Designing a nanobody against a Rhodobacterales DUF1330 protein

The target is a DUF1330 domain-containing protein from Rhodobacterales: MAIKGGSSMSKGYIIAHIDVHNAEKFGQFREMSASVLSEFGGKVLVGNPTAEQREGQMKSLTIVVEFPDVDTARRFYESQGYGEARAVRQQAADTDLMIVEGV

The starting nanobody, numbered sequentially rather than by an antibody scheme: QLQLVESGGGLVQAGGSLRLSCTASGFTSDEGWFRQGPGKEREFVASIGRYTGSTYYADSVKGRFTISRDNAKNTLYLQMNSLKSEDTAVYYCAAEDPLSFLNPGDEESYAYWGKGTRVTVSS

Modelled complex:
């Protein structure tokens, strides 16, 4: 149950910037990761293609996934299921990925 | 310029069957079927993962409809059995942007849509 007036626990986030060079394998990665995201309560907040680039040089696909807390985001990233998906992603794309605790 | 073309709609009696087809003009990611009945909002029917073959169905069609794909023909199918009057709708083939990262059942994750094929189930 959600706590009125805000959460007592900060959310965890995975933020990634991705350049895809093999769309077929990237599609495979997406399908493989979907059930793992659901298992860990991951919610995709940003996942449509192409952010508007204003400053700096960032890879063009931006992904933001929200988790119940940062420890959950870490467990997702380190899970066997995501590890298998990650291997496919690395064949399909160049990725900058970070895990960040929210406020 | 991905194009999706549905076919196979028509008039069928309740209890009958129809098979819908959707041919894509290019590479797709996850594909699915939606439908819009008279006076209703468009609703999810079924989807299939291109690589895993994982399928998802709306509760209203589970056990009666089967989604499948022939990758060699780049064609998506919906086998509809035990049809009911409430299955009357325009059926749309839809595909996700290959670069999108959204849930398969969410309508907003589908960037490409066919024009639809009408299915009418008579009593």
């Amino acid at each position: 149950m959600a706590i009125k007036g805000g959460s007592s626990m900060s959310k965890g986030y995975i933020i990634a910037h991705i350049d895809v060079h093999n769309a077929e394998k990237f599609g495979q990665f997406r399908e493989m990761s979907a059930s793992v995201l659901s298992e860990f309560g991951g919610k995709v907040l940003v996942g449509n293609p192409t952010a508007e680039q204003r400053e700096g040089q960032m890879k063009s696909l931006t992904i933001v996934v929200e988790f119940p807390d940062v420890d959950t985001a870490r467990r997702f990233y380190e899970s066997q299921g995501y590890g298998e998906a990650r291997a496919v992603r690395q064949q399909a794309a160049d990725t900058d990925l970070m895990i960040v605790e929210g406020v | 310029q991905l194009q999706l073309v549905e076919s196979g709609g028509g008039l069928v009696q309740a209890g009958g069957s129809l098979r819908l087809s959707c041919t894509a003009s290019g590479f797709t990611s996850d594909e699915g079927w939606f439908r819009q009945g008279p006076g209703k909002e468009r609703e999810f029917v079924a989807s299939i993962g291109r690589y895993t073959g994982s399928t998802y169905y709306a509760d209203s069609v589970k056990g009666r409809f089967t989604i499948s794909r022939d990758n060699a023909k780049n064609t998506l199918y919906l086998q509809m059995n035990s049809l009911k009057s409430e299955d009357t709708a325009v059926y749309y083939c839809a595909a996700e942007d290959p670069l999108s990262f959204l849930n398969p059942g969410d309508e907003e994750s589908y960037a490409y849509w066919g024009k639809g094929t009408r299915v009418t189930v008579s009593s």

All the structures and binding effects here come from computation, and none has been measured.

The first mutant is Gly49→His + Arg50→Lys + Phe101→Lys. In the starting binder, Gly49 grazes target Glu31 and Arg50 makes a backbone hydrogen bond to it. Phe101 sits against target Phe29, Arg30, Leu37, Val44 and Ile63, with a main-chain hydrogen bond to Gly47. The mutant shows reduced predicted binding, so the starting design remains the template, meaning the best design so far. No reliable pose emerges. Putting lysine's charge in a mostly hydrophobic pocket is a plausible cause, but the three replacements can't be separated.

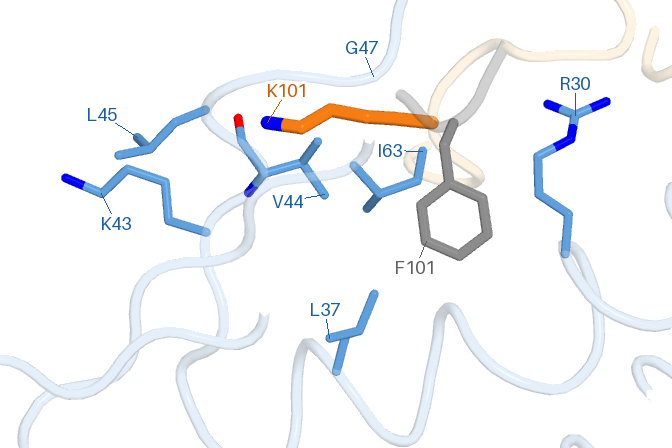
Phe101→Lys, laid onto the starting pose near target Arg30, Leu37, Val44 and Ile63, with the old side chain gray, the new one orange and target residues blue. In every panel, a dashed line is a polar contact in that particular model; a bond that most other predictions lack is treated as absent in the text.

Next is Ser29→Arg + Tyr51→Trp + Ser100→Asp. Both serines hydrogen-bond to target Arg30, Ser100 through its backbone. Tyr51 lies along a target helix at Glu24, Gly27, Gln28 and Glu31, hydrogen-bonding to the Glu24 backbone and, through its own backbone, to Glu31. Seemingly, predicted affinity is lower than the template's. The binder can't be placed with confidence, so I can't tell whether the larger ring or the new charges are responsible.

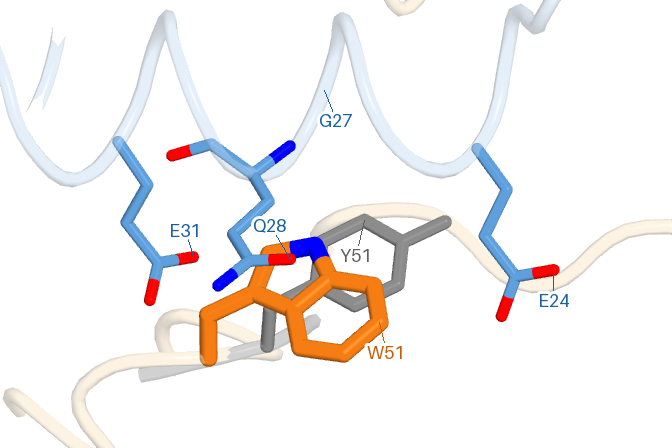
Tyr51→Trp beside target Glu24, Gly27, Gln28 and Glu31.

Tyr51→Gln + Ser100→Gln again replaces the ring on the helix and the serine bonded to target Arg30. I'd call this pair a loser for predicted binding. There is no dependable pose to inspect, though a flexible amide may be a poor substitute for a flat ring.

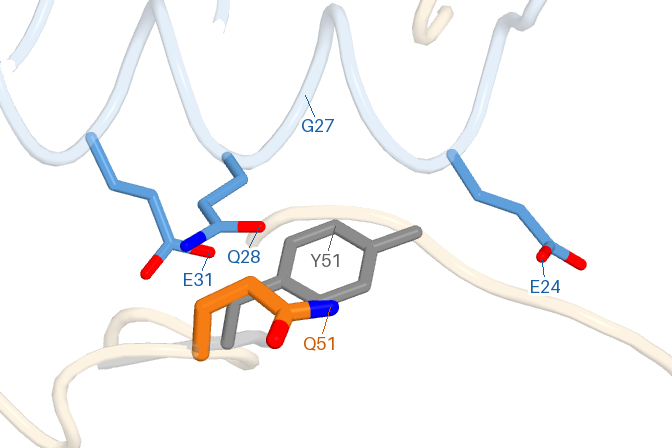
Tyr51→Gln with target Glu24, Gly27, Gln28 and Glu31.

Asp30→Gln + Tyr51→Arg changes the same tyrosine along with an aspartate that rests against target Glu31, acid beside acid. With these on the binder, computed binding is down versus the template, and the pose is uncertain. Removing an acid and adding a base looks sensible opposite the target's glutamates, but any benefit apparently fails to cover the loss of the ring.

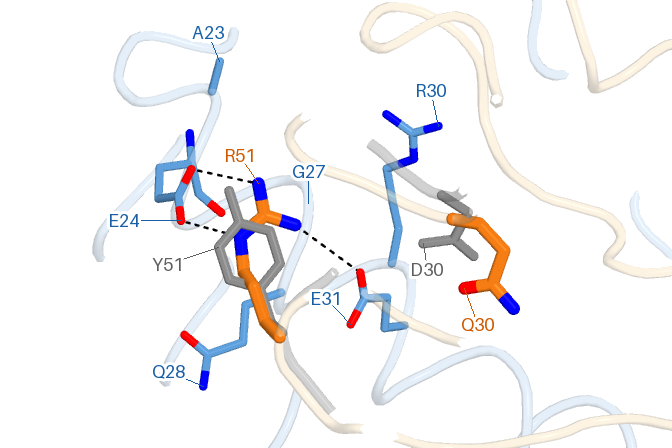
Asp30→Gln + Tyr51→Arg near target Glu24, Gln28, Arg30 and Glu31.

Tyr51→Thr changes only the residue lying across target Gly27 and Gln28. Modelled affinity probably sinks below the template's. Again no trustworthy pose appears, but this time the loss belongs to position 51. I suspect threonine is too short to cover that stretch of helix.

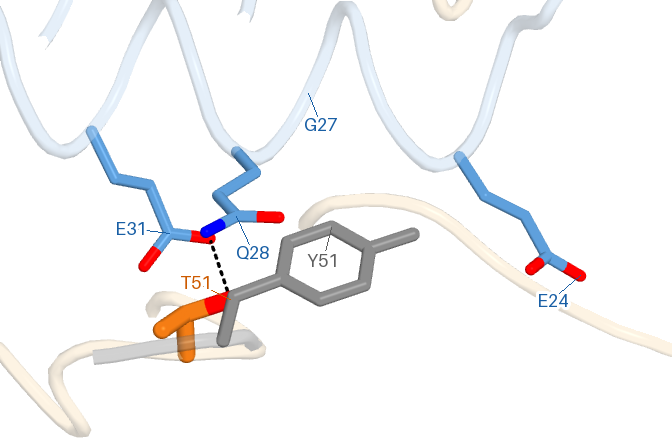
Tyr51→Thr facing target Glu24, Gly27, Gln28 and Glu31.

Glu96→Phe replaces a binder glutamate that forms a salt bridge with target Arg30. This mutant shows improved predicted binding and becomes the template. Phe96 now rests against Arg30, while binder Asp30 takes over as that arginine's salt-bridge partner. Binder Phe101 also gains target Phe26 and loses Leu37. Arginine's flat head and aliphatic stem both suit an aromatic neighbour, so the likely gain is added packing with the charge still paired.

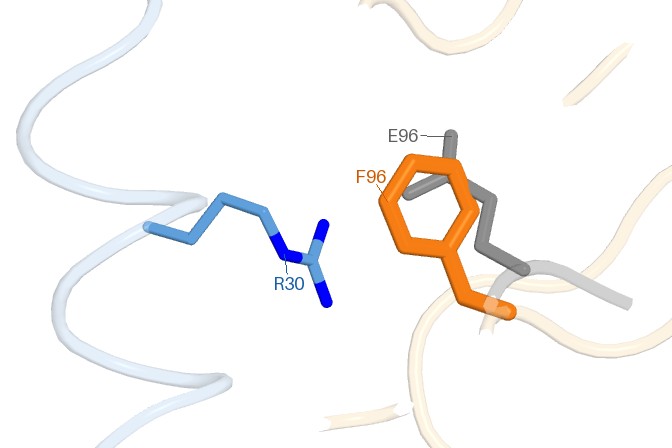
Glu96→Phe next to target Arg30.

Asp30→Ala + Leu99→Tyr replaces that aspartate, which is still close to target Glu31, and a leucine touching target Val20 and Pro49. Predicted affinity seems about the same as the template's, so neither replacement is kept. Tyr99 holds the leucine's contacts and adds target Ala23. Ala30 makes no lasting contact, binder Ser29 loses its hydrogen bond to target Arg30, and Phe101 shifts from target Phe26 back to Leu37. Extra packing and less repulsion may roughly offset the lost polar bonds.

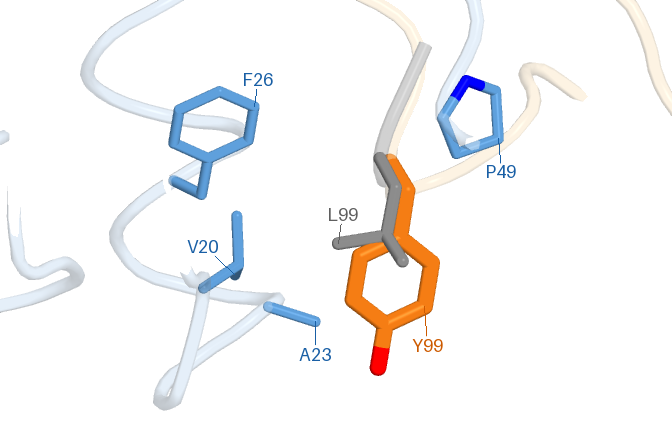
Leu99→Tyr among target Val20, Ala23, Phe26 and Pro49.

Tyr51→Asn puts a small amide where the ring covers target Gly27, Gln28 and Glu31. I'd call it a loser for modelled binding, and the template stays. With no convincing pose, I can only infer that, as with threonine, a small hydrogen-bonding side chain can't stand in for the ring's surface.

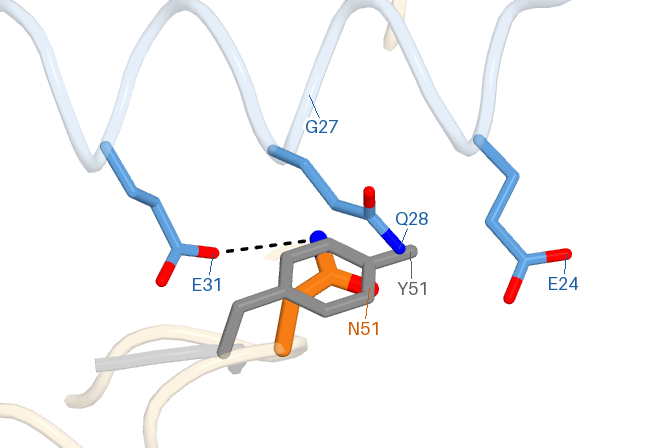
Tyr51→Asn alongside target Glu24, Gly27, Gln28 and Glu31.

Tyr51→Phe removes just the hydroxyl, which bonds to the backbone of target Glu24. With this on the binder, predicted binding is essentially flat, and the template keeps its tyrosine. Phe51 lies against target Glu24, Gly27, Gln28 and Glu31 and retains the backbone hydrogen bond to Glu31. That suggests the ring does the work and the hydroxyl is dispensable.

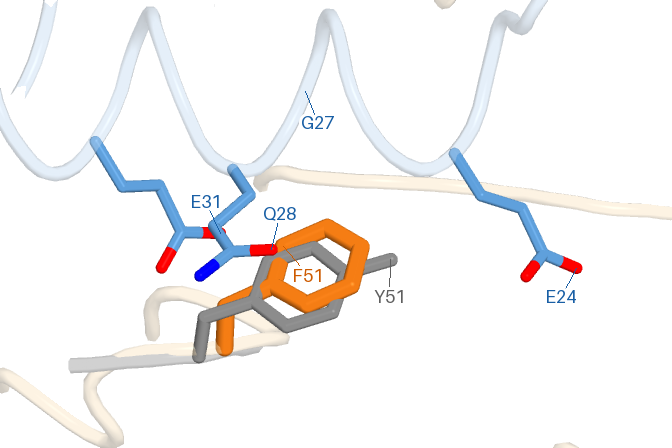
Tyr51→Phe beside target Glu24, Gly27, Gln28 and Glu31.

Tyr51→Phe + Leu99→Tyr changes both the ring on the helix and the leucine at target Val20 and Pro49. Computed affinity probably stays level with the template's, and the pair isn't carried forward. Phe51 covers the helix as before and Tyr99 reaches target Ala23, while binder Ser100 and Phe101 pick up target Pro49 and Leu37, respectively. These added contacts appear to be worth little here.

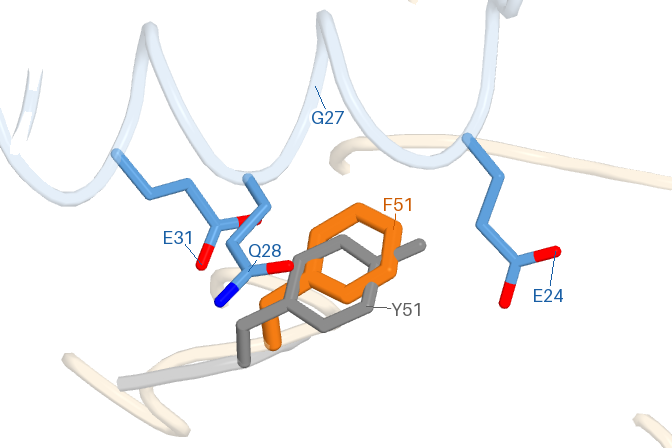
Tyr51→Phe in the double mutant, with target Glu24, Gly27, Gln28 and Glu31.

Asp30→Ala + Leu99→Tyr + Ser109→Ala replaces the salt-bridge partner of target Arg30, the leucine at target Val20 and Pro49, and a serine with no persistent target contact. The mutant shows greatly improved predicted binding, and all three replacements enter the template. Tyr99 adds target Ala23, Phe101 trades target Phe26 for Leu37, and neither alanine steadily touches the target. Binder Ser29 and Ser100 lose their hydrogen bonds to target Arg30, and the binder's own Glu31 comes near the target's Glu31.

Those contacts don't explain such a large gain. The other two replacements were neutral together on the same template, so Ser109→Ala makes the difference, at least in their company. It might affect how the long binding loop sits, but that is a guess.

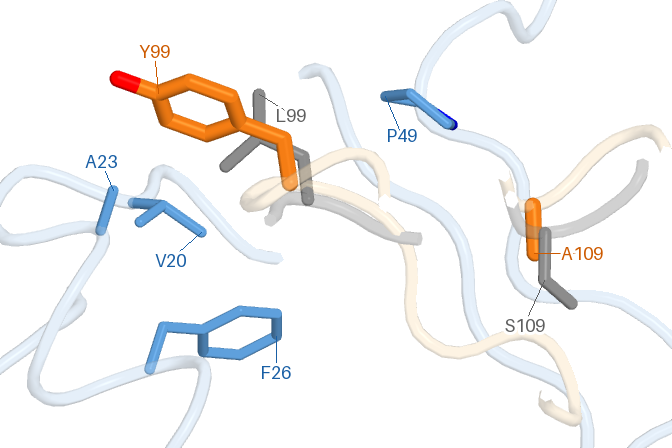
Leu99→Tyr + Ser109→Ala, with target Val20, Ala23, Phe26 and Pro49.

Tyr51→Glu + Tyr99→Ile replaces the ring on the helix and the ring touching target Val20, Ala23 and Pro49. Seemingly, modelled affinity is far lower than the new template's. Ile99 keeps the same partners, but Glu51 loses the packing against target Glu24 and Gly27 and brings its negative charge close to Glu24. Binder Ser100 regains its bond to target Arg30 and Phe101 gains target Ser33, without rescuing the mutant. Repulsion and lost coverage at position 51 look the likelier cause, though Ile99 could contribute.

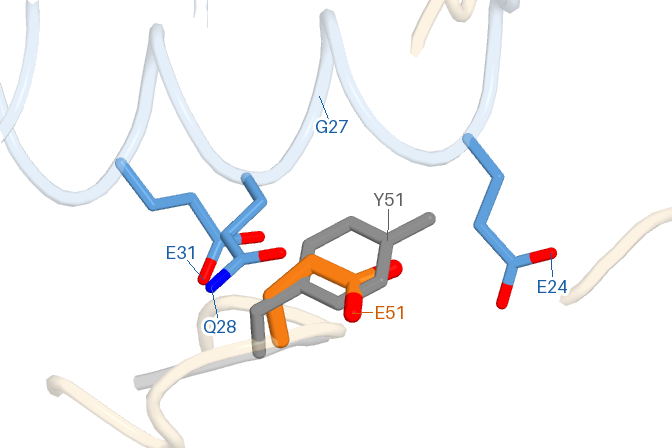
Tyr51→Glu facing target Glu24, Gly27, Gln28 and Glu31.

Phe96→Trp + Ser100→Val + Phe101→Ala changes the ring on target Arg30, a serine that only skims the target, and the ring in the hydrophobic pocket. I'd call this a heavy loser for predicted binding. Trp96 still meets Arg30, and Val100 makes a backbone hydrogen bond to it while touching target Asn48 and Pro49. Ala101 keeps the main-chain bond to target Gly47 but loses all of the ring's packing. The emptied pocket is my main suspect, although that replacement isn't tested alone.

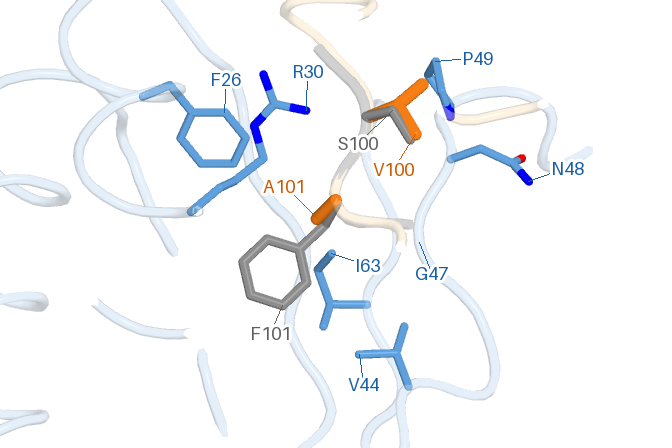
Ser100→Val + Phe101→Ala near target Arg30, Val44, Gly47, Asn48, Pro49 and Ile63.

Tyr51→Phe comes up again on the current template, where the hydroxyl still bonds to the backbone of target Glu24. With it on the binder, expected binding is about flat, so the template is unchanged. The ring keeps its helix contacts and the backbone bond to target Glu31 survives, again implying that the hydroxyl adds little.

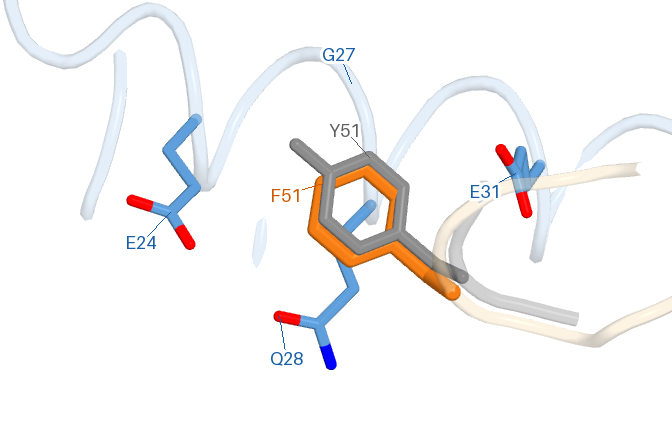
Tyr51→Phe against target Glu24, Gly27, Gln28 and Glu31.

Pro98→Asn + Phe101→Trp replaces a proline resting on target Ala23 and the phenylalanine in the pocket. Predicted affinity probably sinks far below the template's. Asn98 touches target Ala23 and Gly27 and hydrogen-bonds to Arg30. Trp101 reaches target Val65 and hydrogen-bonds to Ser33, but no longer packs against Val44 or Gly47, and binder Tyr99 loses target Pro49. The bulkier ring may displace the loop, or losing proline may loosen it. Either way, new hydrogen bonds don't guarantee a better design.

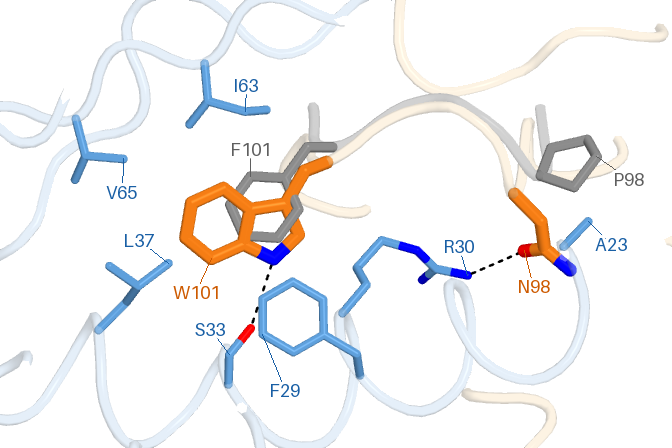
Pro98→Asn + Phe101→Trp among target Ala23, Phe29, Arg30, Ser33, Leu37, Ile63 and Val65.

Tyr51→Ile + Asp97→Ile replaces the ring on the helix and an aspartate that just brushes target Pro49. The mutant shows sharply reduced computed binding. Yet Ile51 touches the same helix residues, lacking only the hydrogen bond to Glu24, and binder Glu31 gains a salt bridge to target Arg30. Ile97 settles against target Pro49 while Tyr99 loses it. The contacts offer no clear explanation. A branched side chain may fit the helix less well than a flat ring, or Asp97 may help shape its loop.

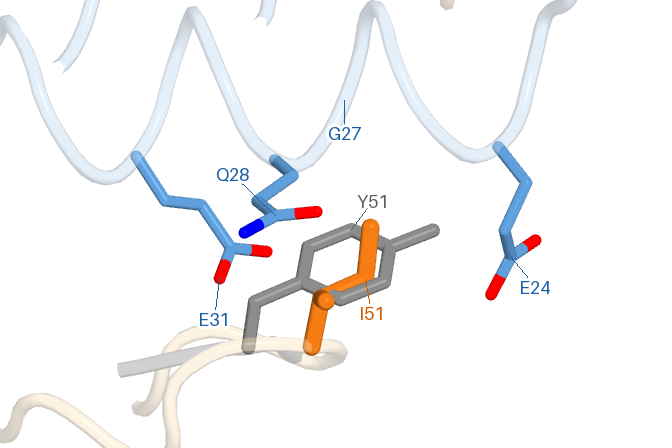
Tyr51→Ile alongside target Glu24, Gly27, Gln28 and Glu31.

Tyr51→Phe + Asn103→Pro removes the hydroxyl bonded to target Glu24 and replaces an asparagine in glancing contact with target Val44. Predicted affinity seems higher than the template's, and both replacements are kept. Phe51 covers the helix as usual, and Pro103 likewise only grazes Val44. Since Tyr51→Phe alone is neutral on this template, the gain points to the proline. No new contact at that position accounts for it, but proline may stiffen the loop near Phe101 in a suitable shape.

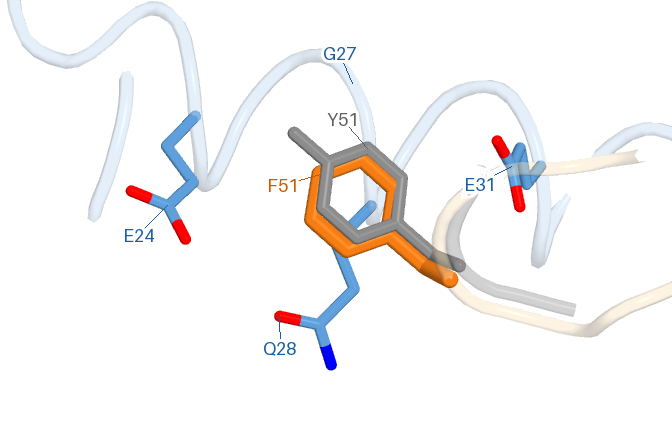
Tyr51→Phe with target Glu24, Gly27, Gln28 and Glu31.

The best design overall carries Asp30→Ala + Tyr51→Phe + Glu96→Phe + Leu99→Tyr + Asn103→Pro + Ser109→Ala. It has a confidently modelled interface and is predicted to bind far better than the starting nanobody.

Its sequence is: QLQLVESGGGLVQAGGSLRLSCTASGFTSAEGWFRQGPGKEREFVASIGRFTGSTYYADSVKGRFTISRDNAKNTLYLQMNSLKSEDTAVYYCAAFDPYSFLPPGDEEAYAYWGKGTRVTVSS

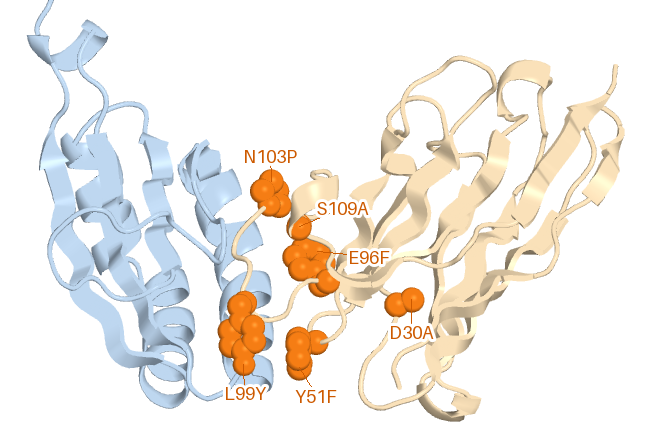
The whole final complex, with the target pale blue, the binder pale orange and the side chains that differ from the start as orange spheres.

For this target, the predictions favor an interface carried by aromatic rings of the right size. Binder position 101 suits phenylalanine, filling the pocket of target Phe29, Arg30, Leu37, Val44 and Ile63 while its backbone bonds to Gly47. Position 51 suits phenylalanine or tyrosine across the target helix from Glu24 to Glu31, with binder Arg50 and Thr52 also hydrogen-bonding to that Glu31. Phenylalanine at 96 is preferred to glutamate against target Arg30. Tyrosine at 99 covers target Val20, Ala23 and Pro49, though it has no demonstrated advantage of its own over leucine. Pro103 and Ala109 are favored in the combinations tried despite little or no target contact, so look beyond the contact residues too.

The predictions argue most directly against small polar side chains at 51. Mutants with glutamine, a charged residue, isoleucine or tryptophan there also fare worse, as do those with lysine, alanine or tryptophan at 101, although each of those carries other replacements that may share the blame.